# Minibinder mutations against a SnoaL-like domain-containing protein

Target, a SnoaL-like domain-containing protein from Alphaproteobacteria: MADIRDITAAYVAAFDARDLDKVSRFFAEDFELTDPKVSALSPKRDVIAYIKELFDANDNLSFVAHRILADSNASVIHFTLTLGETVLDGVDLITWDGEQMTSMHAYLVPRS

Starting minibinder: SSSSFPAFFFFLGLSLSERLEAIRQTMNTIIAIIRNNPNLSPEFIRYLIELKRELGRHYREVAEELEEEEEE

Predicted structure:
């Protein structure tokens, strides 16, 4: 079984690459996403559609993890997300069931 | 609800009140992670507690800003 830190880093790389297929494979079927816009968005299919919309709207996207901490079934990413000309700083609070993500709570704000 | 779009606007147009709610929910999620995961290392727990403290400071700054807006 892979280390949750390594799996979290792989998720970051997939998201940064805008690889929706790889990103989607991290999600459990009942995965829930919360961010400032959505609360407990579920199931996985609806989250994938939400992320696809983000990727389609932004040709210039980067997702940079400044710090990843992980333990058995939880991880945290401190990150910068760039969407075109908008730069956001934030955190992802993540829970896992084995190698599948069960929830993510993102809090992020525009840098300027 | 309005059919206005897109996700990009929610990051730019969040009211101070909406931001306070987002911060509060984030702090509550940190508490839930600690409560529901008894096997977390002391180092990871300390990190979560420090993150919650930083969010608390941010909450107070935004709350003060909201009070100033309401006094106008």
């Amino acid at each position: 079984m892979a280390d949750i830190r390594d799996i979290t880093a792989a998720y970051v790389a997939a998201f940064d690459a805008r690889d929706l297929d790889k990103v989607s494979r991290f999600f459990a079927e009942d995965f829930e996403l919360t961010d400032p816009k959505v609360s407990a968005l579920s199931p996985k299919r609806d989250v994938i559609a939400y992320i696809k919309e983000l990727f389609d709207a932004n040709d210039n996207l980067s997702f940079v993890a400044h710090r990843i901490l992980a333990d058995s079934n939880a991880s945290v990413i401190h990150f910068t997300l760039t969407l075109g000309e908008t730069v956001l700083d934030g955190v992802d609070l993540i829970t896992w069931d084995g190698e599948q993500m069960t929830s993510m709570h993102a809090y992020l704000v525009p840098r300027s | 609800s309005s059919s206005s779009f897109p996700a990009f606007f929610f990051f730019l147009g969040l009211s101070l009140s909406e931001r306070l709610e987002a911060i509060r929910q984030t702090m509550n999620t940190i508490i839930a992670i600690i409560r529901n995961n008894p096997n977390l290392s002391p180092e990871f727990i300390r990190y979560l507690i420090e993150l919650k403290r930083e969010l608390g400071r941010h909450y107070r700054e935004v709350a003060e800003e909201l009070e100033e807006e309401e006094e106008e």

All structures and binding outcomes here were predicted in silico rather than measured.

## Design 1: Ala22Ile/Thr26Gln

In the binder's first helix, Ala22 lay against target Tyr107, while Thr26 hydrogen-bonded to target His105 and touched Tyr107. Compared with the starting binder, the first running best, Ala22Ile/Thr26Gln produced far looser predicted binding and was discarded. No reliable pose emerged. The longer glutamine may have missed the hydrogen bond, but the two mutations could not be separated.

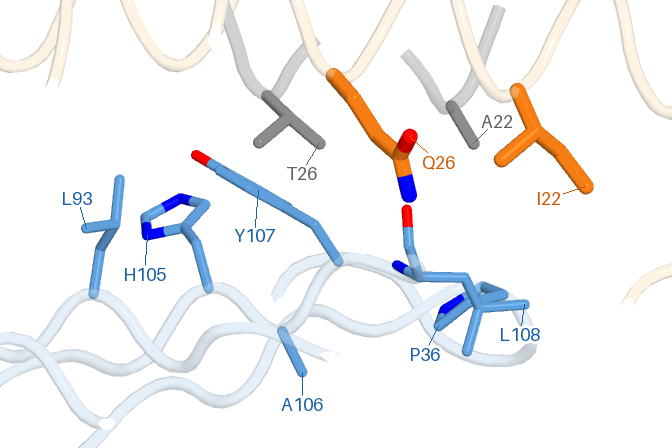
Thr26Gln and Ala22Ile near target Pro36, His105 and Tyr107, with old side chains gray, new ones orange and target residues blue. Here and below, any dashes link polar atoms that lie close in one sampled model; the text counts only contacts that most of the models share.

## Design 2: Phe5Val/Phe44Leu

Phe5, in the binder's N-terminal loop, had no lasting target contact. Phe44, in its second helix, covered target Leu69, Ala70, Asp71, Ala74, Ser75 and Val76. Under Phe5Val/Phe44Leu, predicted binding was worse, and neither mutation was kept. Leu44 reached only Leu69, Ala70 and Val76, the binder shifted, and its Ser41 lost a hydrogen bond to Asp71. Leucine probably covered this patch less well than a broad ring.

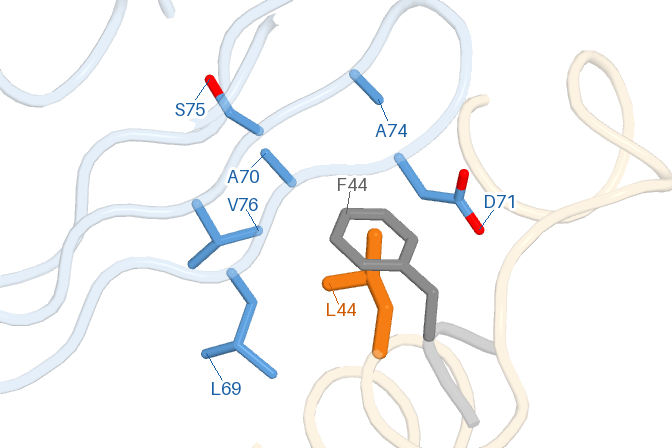
Phe44Leu beside target Leu69, Asp71 and Val76.

## Design 3: Arg19Trp/Thr26Leu

Arg19, in the binder's first helix, only grazed target Tyr107, beside the contact Thr26 made with His105. The variant's computed affinity fell far below the running best, and it was dropped. The complex could not be modelled with confidence. Leucine has no hydroxyl to offer His105, a plausible cause, although the bulky tryptophan may also have interfered.

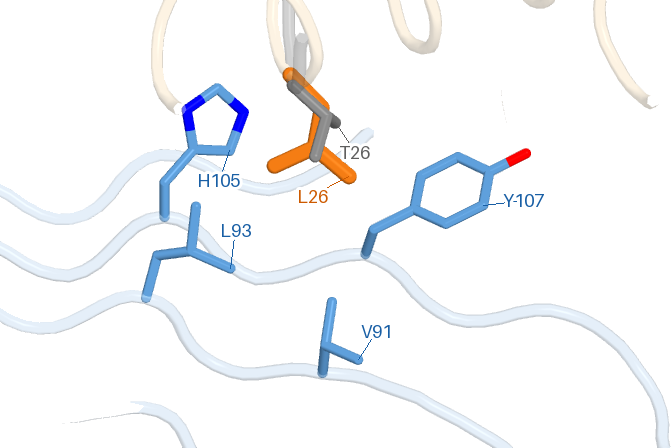
Thr26Leu beside target His105 and Tyr107.

## Design 4: Thr26Tyr/Ile33Lys

Along the binder's first helix, Thr26 met target His105 and Tyr107, and Ile33 brushed target Ala74, Leu93 and Thr95. When introduced together, the mutations severely impaired predicted binding and were set aside. They left no dependable pose. Tyrosine carries its hydroxyl much farther out than threonine, and lysine brings charge to a largely nonpolar patch, so either could have been responsible.

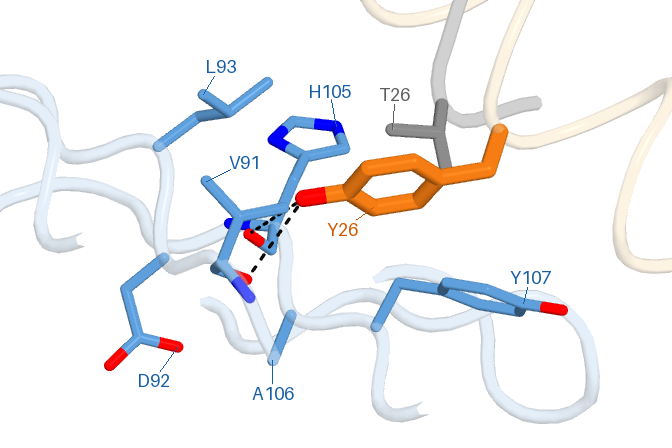
Thr26Tyr near target Leu93, His105 and Tyr107.

## Design 5: Phe10Asn/Phe44Val

Binder loop residue Phe10 rested on target Lys37, and Phe44 spanned the target patch from Leu69 to Val76. In terms of predicted binding, Phe10Asn/Phe44Val was a large step backward and was not retained. The binder's placement became uncertain. Removing two aromatic rings at once probably cost too much buried surface.

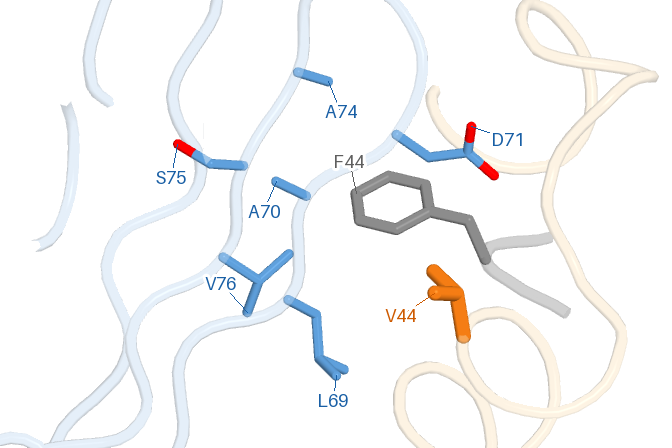
Phe44Val beside target Leu69, Ala74 and Val76.

## Design 6: Asn39Arg/Phe44Leu

Asn39, in the loop between the binder's helices, skimmed target Asp71 and Ser72, next to the patch under Phe44. Against the running best, this pair produced much looser modelled binding and was discarded. Arg39 remained peripheral despite the nearby aspartate, Leu44 held only Val76, and binder Tyr47 lost its hydrogen bond and packing with target His78. Thinner coverage at position 44 again seemed a likely contributor.

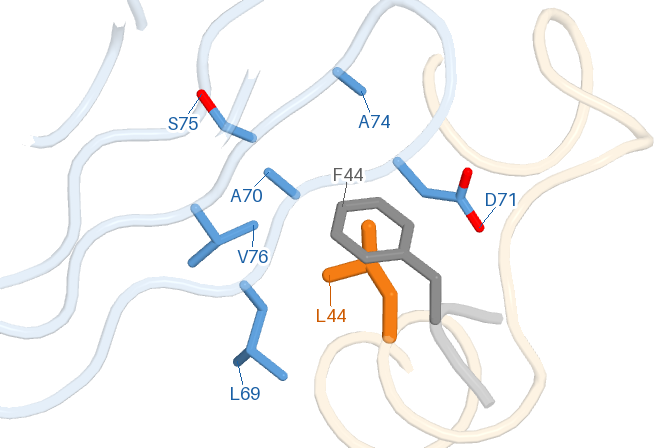
Phe44Leu near target Leu69, Asp71 and Val76.

## Design 7: Tyr47Arg/His58Tyr

In the binder's second helix, Tyr47 lay against target Arg67, Leu69, Val76 and His78, hydrogen-bonding to the last, while His58 hydrogen-bonded to target Tyr107. Under Tyr47Arg/His58Tyr, predicted binding was far worse, so the running best stood. No trustworthy pose was found. Arginine may have been repelled by Arg67 and ill suited to the nonpolar residues, or tyrosine may have been too long to replace the histidine.

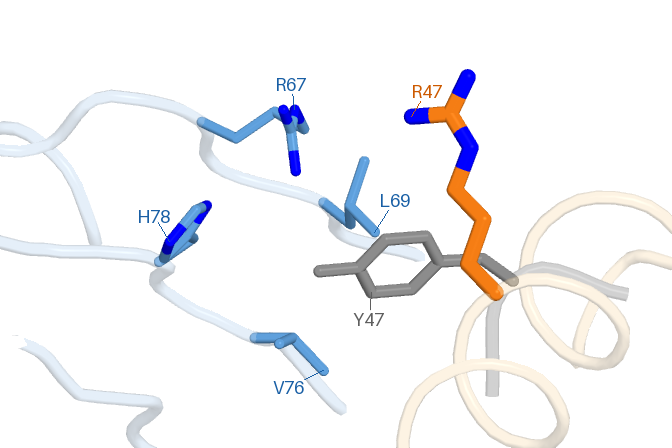
Tyr47Arg near target Arg67, Leu69, Val76 and His78.

## Design 8: Gln25Ser/Ile30Val

In the binder's first helix, Gln25 was marginally in touch with target His105, and Ile30 leaned on target Leu93. The variant's predicted affinity increased, making it the new running best. Ser25 stayed peripheral and Val30 kept the Leu93 contact. Elsewhere, binder Ile33 settled onto Leu93, Ala22 met target Pro36, and Glu43 formed a salt bridge with target Arg67, although several loop contacts lapsed. The smaller side chains may have let the helix seat better, but neither could be credited alone.

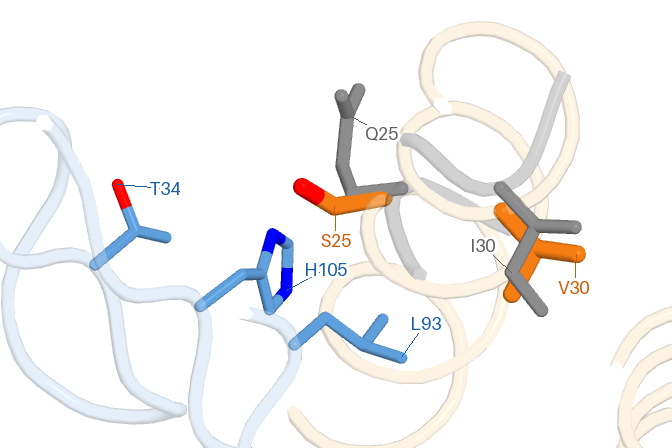
Ile30Val and Gln25Ser near target Thr34, Leu93 and His105.

## Design 9: Thr29Gln/Ile33Ala

Binder Thr29 hydrogen-bonded to target His105 and shared target Leu93 with Ile33, one helical turn along. Introducing Thr29Gln/Ile33Ala greatly impaired computed binding, and both were dropped. The pose was too uncertain to interpret. Glutamine may have overshot His105, while alanine was probably too short to cover Leu93.

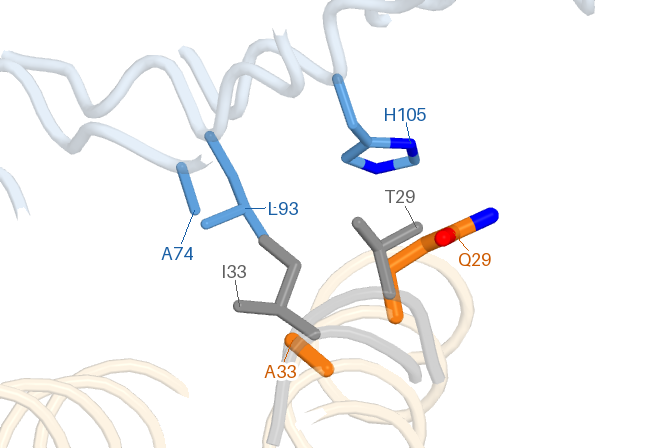
Thr29Gln and Ile33Ala near target Ala74, Leu93 and His105.

## Design 10: Thr26Ser/Tyr47Leu

Binder Thr26 still engaged target His105 and Tyr107, while Tyr47 now rested on target Leu69 and Val76. For predicted binding, Thr26Ser/Tyr47Leu was a major step back from the running best and was not kept. Leu47 retained both contacts, but Ser26 had no stable partner, and the binder moved. Since serine keeps the hydroxyl, threonine's methyl group may have mattered for packing and orientation, though losing the ring at 47 could also have contributed.

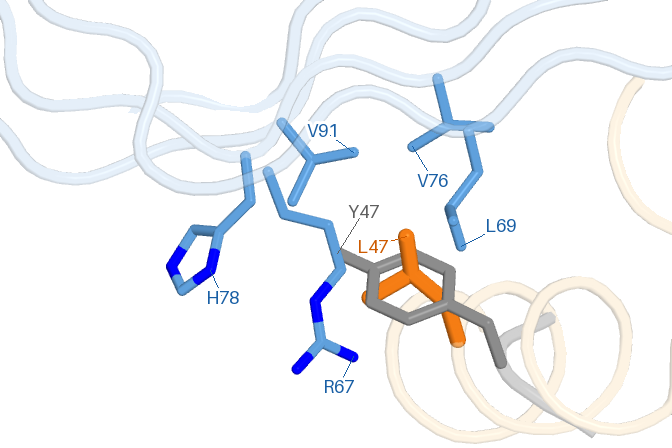
Tyr47Leu beside target Leu69 and Val76.

## Design 11: Phe11Ala/Phe44Leu

Binder loop residue Phe11 contacted target Thr86 and Leu88, and Phe44 still covered the patch from Leu69 to Val76. Relative to the running best, the pair produced far looser predicted binding and was discarded. Ala11 scarcely reached Thr86, Leu44 kept only Leu69 and Val76, and the shifted binder lost the contacts of Val30 and Ile33 with target Leu93. Shrinking two separate nonpolar anchors probably unsettled the helix between them.

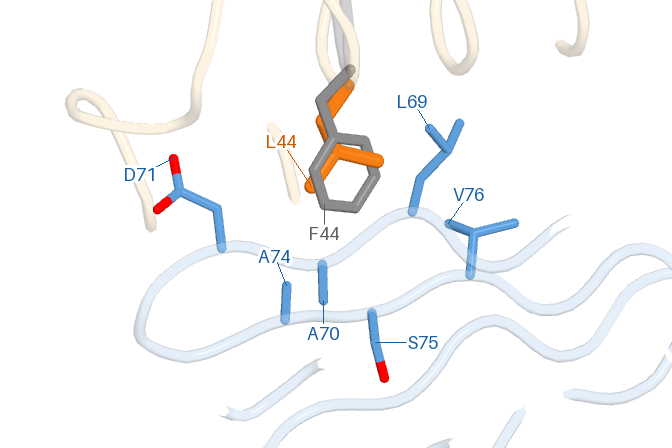
Phe44Leu near target Leu69, Ala74 and Val76.

## Design 12: Ala7Ser/Leu14Arg

In the binder's N-terminal loop, Ala7 and Leu14 made only glancing contact with target Lys37 and Pro36, respectively. Under Ala7Ser/Leu14Arg, modelled binding was much worse, and neither was carried forward. Ser7 had no regular partner, while Arg14 hydrogen-bonded to the backbone of Pro36 and Lys37. The pose changed, pulling binder Ala22 off Pro36 and Ile23 off target Tyr107. The new hydrogen bonds apparently did not repay the displaced packing.

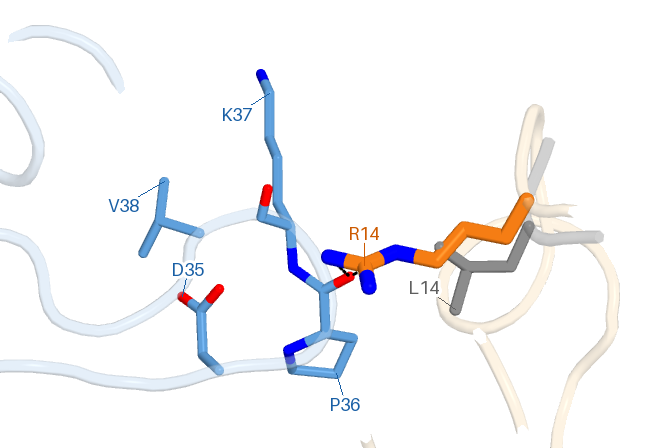
Leu14Arg near target Pro36 and Lys37, with the old binder laid onto the new pose.

## Design 13: Glu43Asp/Phe44Asn

Binder Glu43 formed the salt bridge with target Arg67 and touched Leu69, adjoining the target patch under Phe44. The variant's predicted affinity decreased sharply, leaving the running best unchanged. Asp43 lost both contacts, Asn44 retained only Leu69, and binder Ser41 lost its backbone hydrogen bond to target Asp71. Aspartate was probably too short for the bridge, and asparagine too small and polar for the patch.

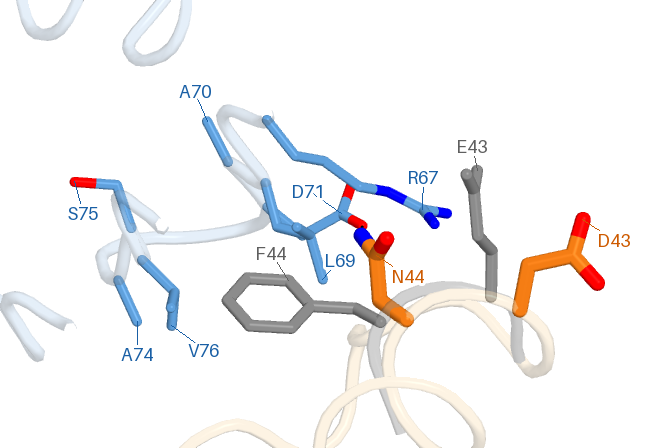
Phe44Asn and Glu43Asp near target Arg67, Leu69, Asp71 and Val76.

## Design 14: Leu14Val/Ile33Thr

Binder Leu14 lightly touched target Pro36, and Ile33 sat on target Leu93. Together, the mutations strongly impaired predicted binding and were dropped. The binder shifted, with Val14 just brushing target Lys37 and Thr33 just brushing target Ala74. The lost Leu93 contact suggested that position 33 needed a longer, less polar side chain.

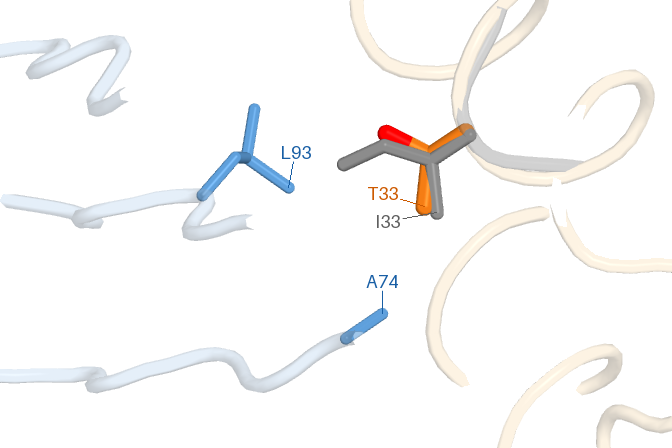
Ile33Thr near target Ala74 and Leu93.

## Design 15: Phe8Asn/Ile33Met

Binder loop residue Phe8 had no persistent target contact at this stage, while Ile33 sat on target Leu93. In terms of predicted binding, Phe8Asn/Ile33Met was an improvement and became the running best. Asn8 found no steady partner, but Met33 reached both Leu93 and target Ala74. In the loop, binder Phe9 gained target Tyr50 and Leu54, and Phe10 gained target Leu81. Methionine's flexible reach, a rearranged loop, or both could have explained the gain.

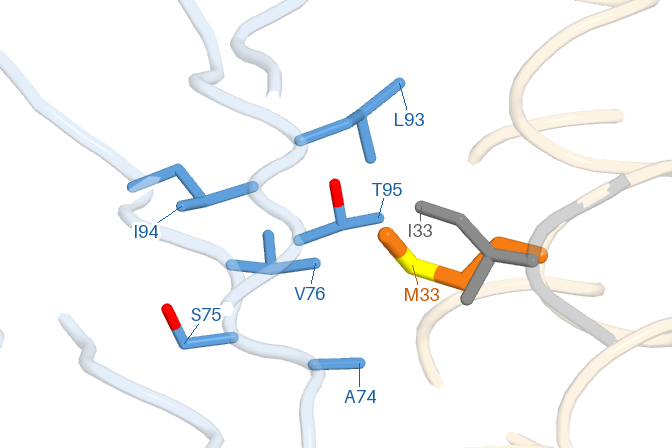
Ile33Met beside target Ala74 and Leu93.

## Design 16: Pro6Gly/Ala22Tyr

Pro6, in the binder's loop, made no sustained target contact, and Ala22 lay against target Tyr107. Compared with the running best, Pro6Gly/Ala22Tyr produced tighter predicted binding and was carried forward. Tyr22 contacted target Asp35, Pro36 and Tyr107 and hydrogen-bonded to the backbone of Ala106 and Leu108. Binder Ile23 lost Tyr107, but Phe9 gained target Lys37, and Phe10 gained Pro36 and Leu88. Tyrosine probably filled available space while satisfying backbone polar groups, although Gly6, itself out of contact, may have helped by freeing the loop.

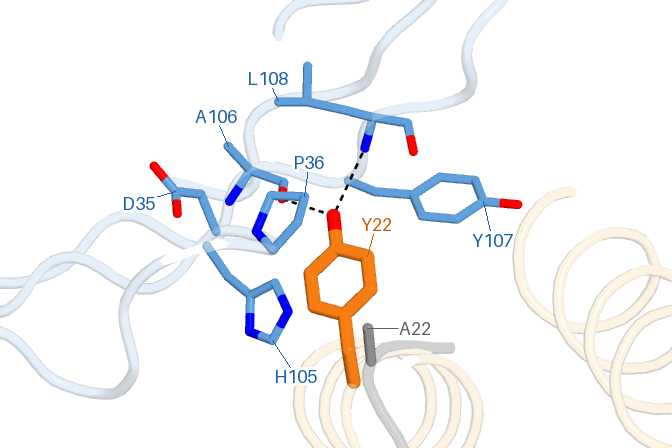
Ala22Tyr among target Asp35, Pro36, Ala106, Tyr107 and Leu108.

## Design 17: Phe5Glu/Tyr47Phe

Binder Phe5 had no lasting target contact, and Tyr47 rested on target Leu69 and Val76. Under Phe5Glu/Tyr47Phe, predicted binding was essentially unaffected, so the running best was retained. Glu5 stayed off the interface, while Phe47 kept both contacts and added target His78 and Val91. The tyrosine hydroxyl appeared dispensable here, and the extra contacts brought no evident gain.

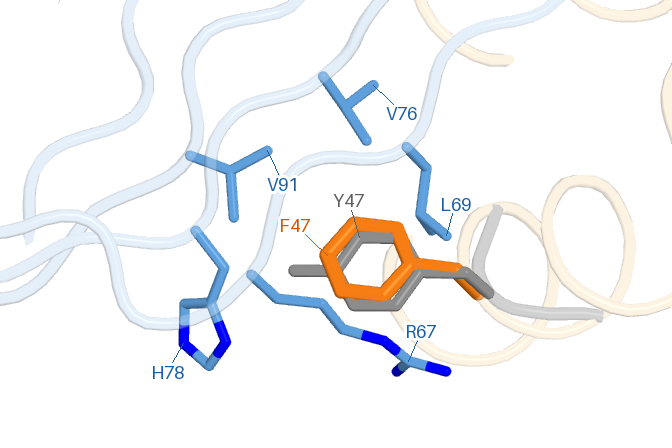
Tyr47Phe near target Leu69, Val76, His78 and Val91.

## The final design and what the target wants

Design 16 was the best overall, carrying Pro6Gly/Phe8Asn/Ala22Tyr/Gln25Ser/Ile30Val/Ile33Met. Its interface was modelled with confidence, and its predicted binding was far better than the starting binder's.

Final minibinder: SSSSFGANFFFLGLSLSERLEYIRSTMNTVIAMIRNNPNLSPEFIRYLIELKRELGRHYREVAEELEEEEEE

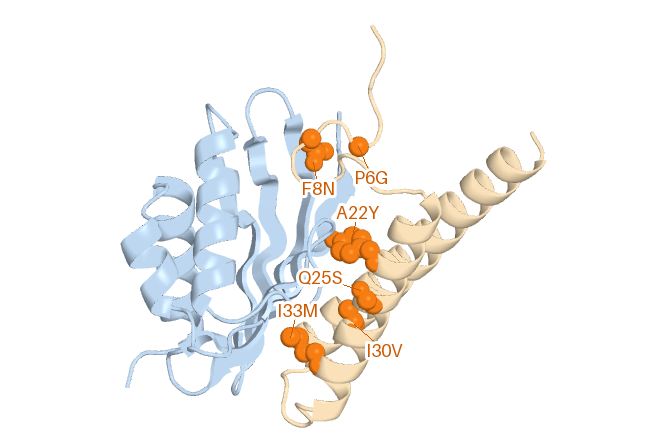
The whole final complex, with the target pale blue, the binder pale orange and side chains that differ from the start as orange spheres.

Because mutations came in pairs, preferences at single positions remained inferences. In the binder's first helix, the predictions favored threonines at 26 and 29 to hydrogen-bond with target His105, and tyrosine at 22 to meet target Pro36 and the backbone around Tyr107. They also favored nonpolar cover for target Leu93, from a compact valine at 30 and a longer methionine at 33.

In the second helix, they favored phenylalanine at 44 across the target patch from Leu69 to Val76, an aromatic ring at 47, and glutamate at 43 to reach target Arg67. Binder Leu51, Leu55 and His58 gathered around target Tyr107, with His58 supplying a hydrogen bond. In the loop, phenylalanines 9, 10 and 11 covered a largely nonpolar target surface including Pro36, Leu54, Leu81 and Leu108.

The predictions argued against replacing Thr26, shrinking Phe44 or the loop rings at 10 and 11, putting a short or charged residue at 33, placing arginine at 47, and buying new hydrogen bonds at the expense of established packing.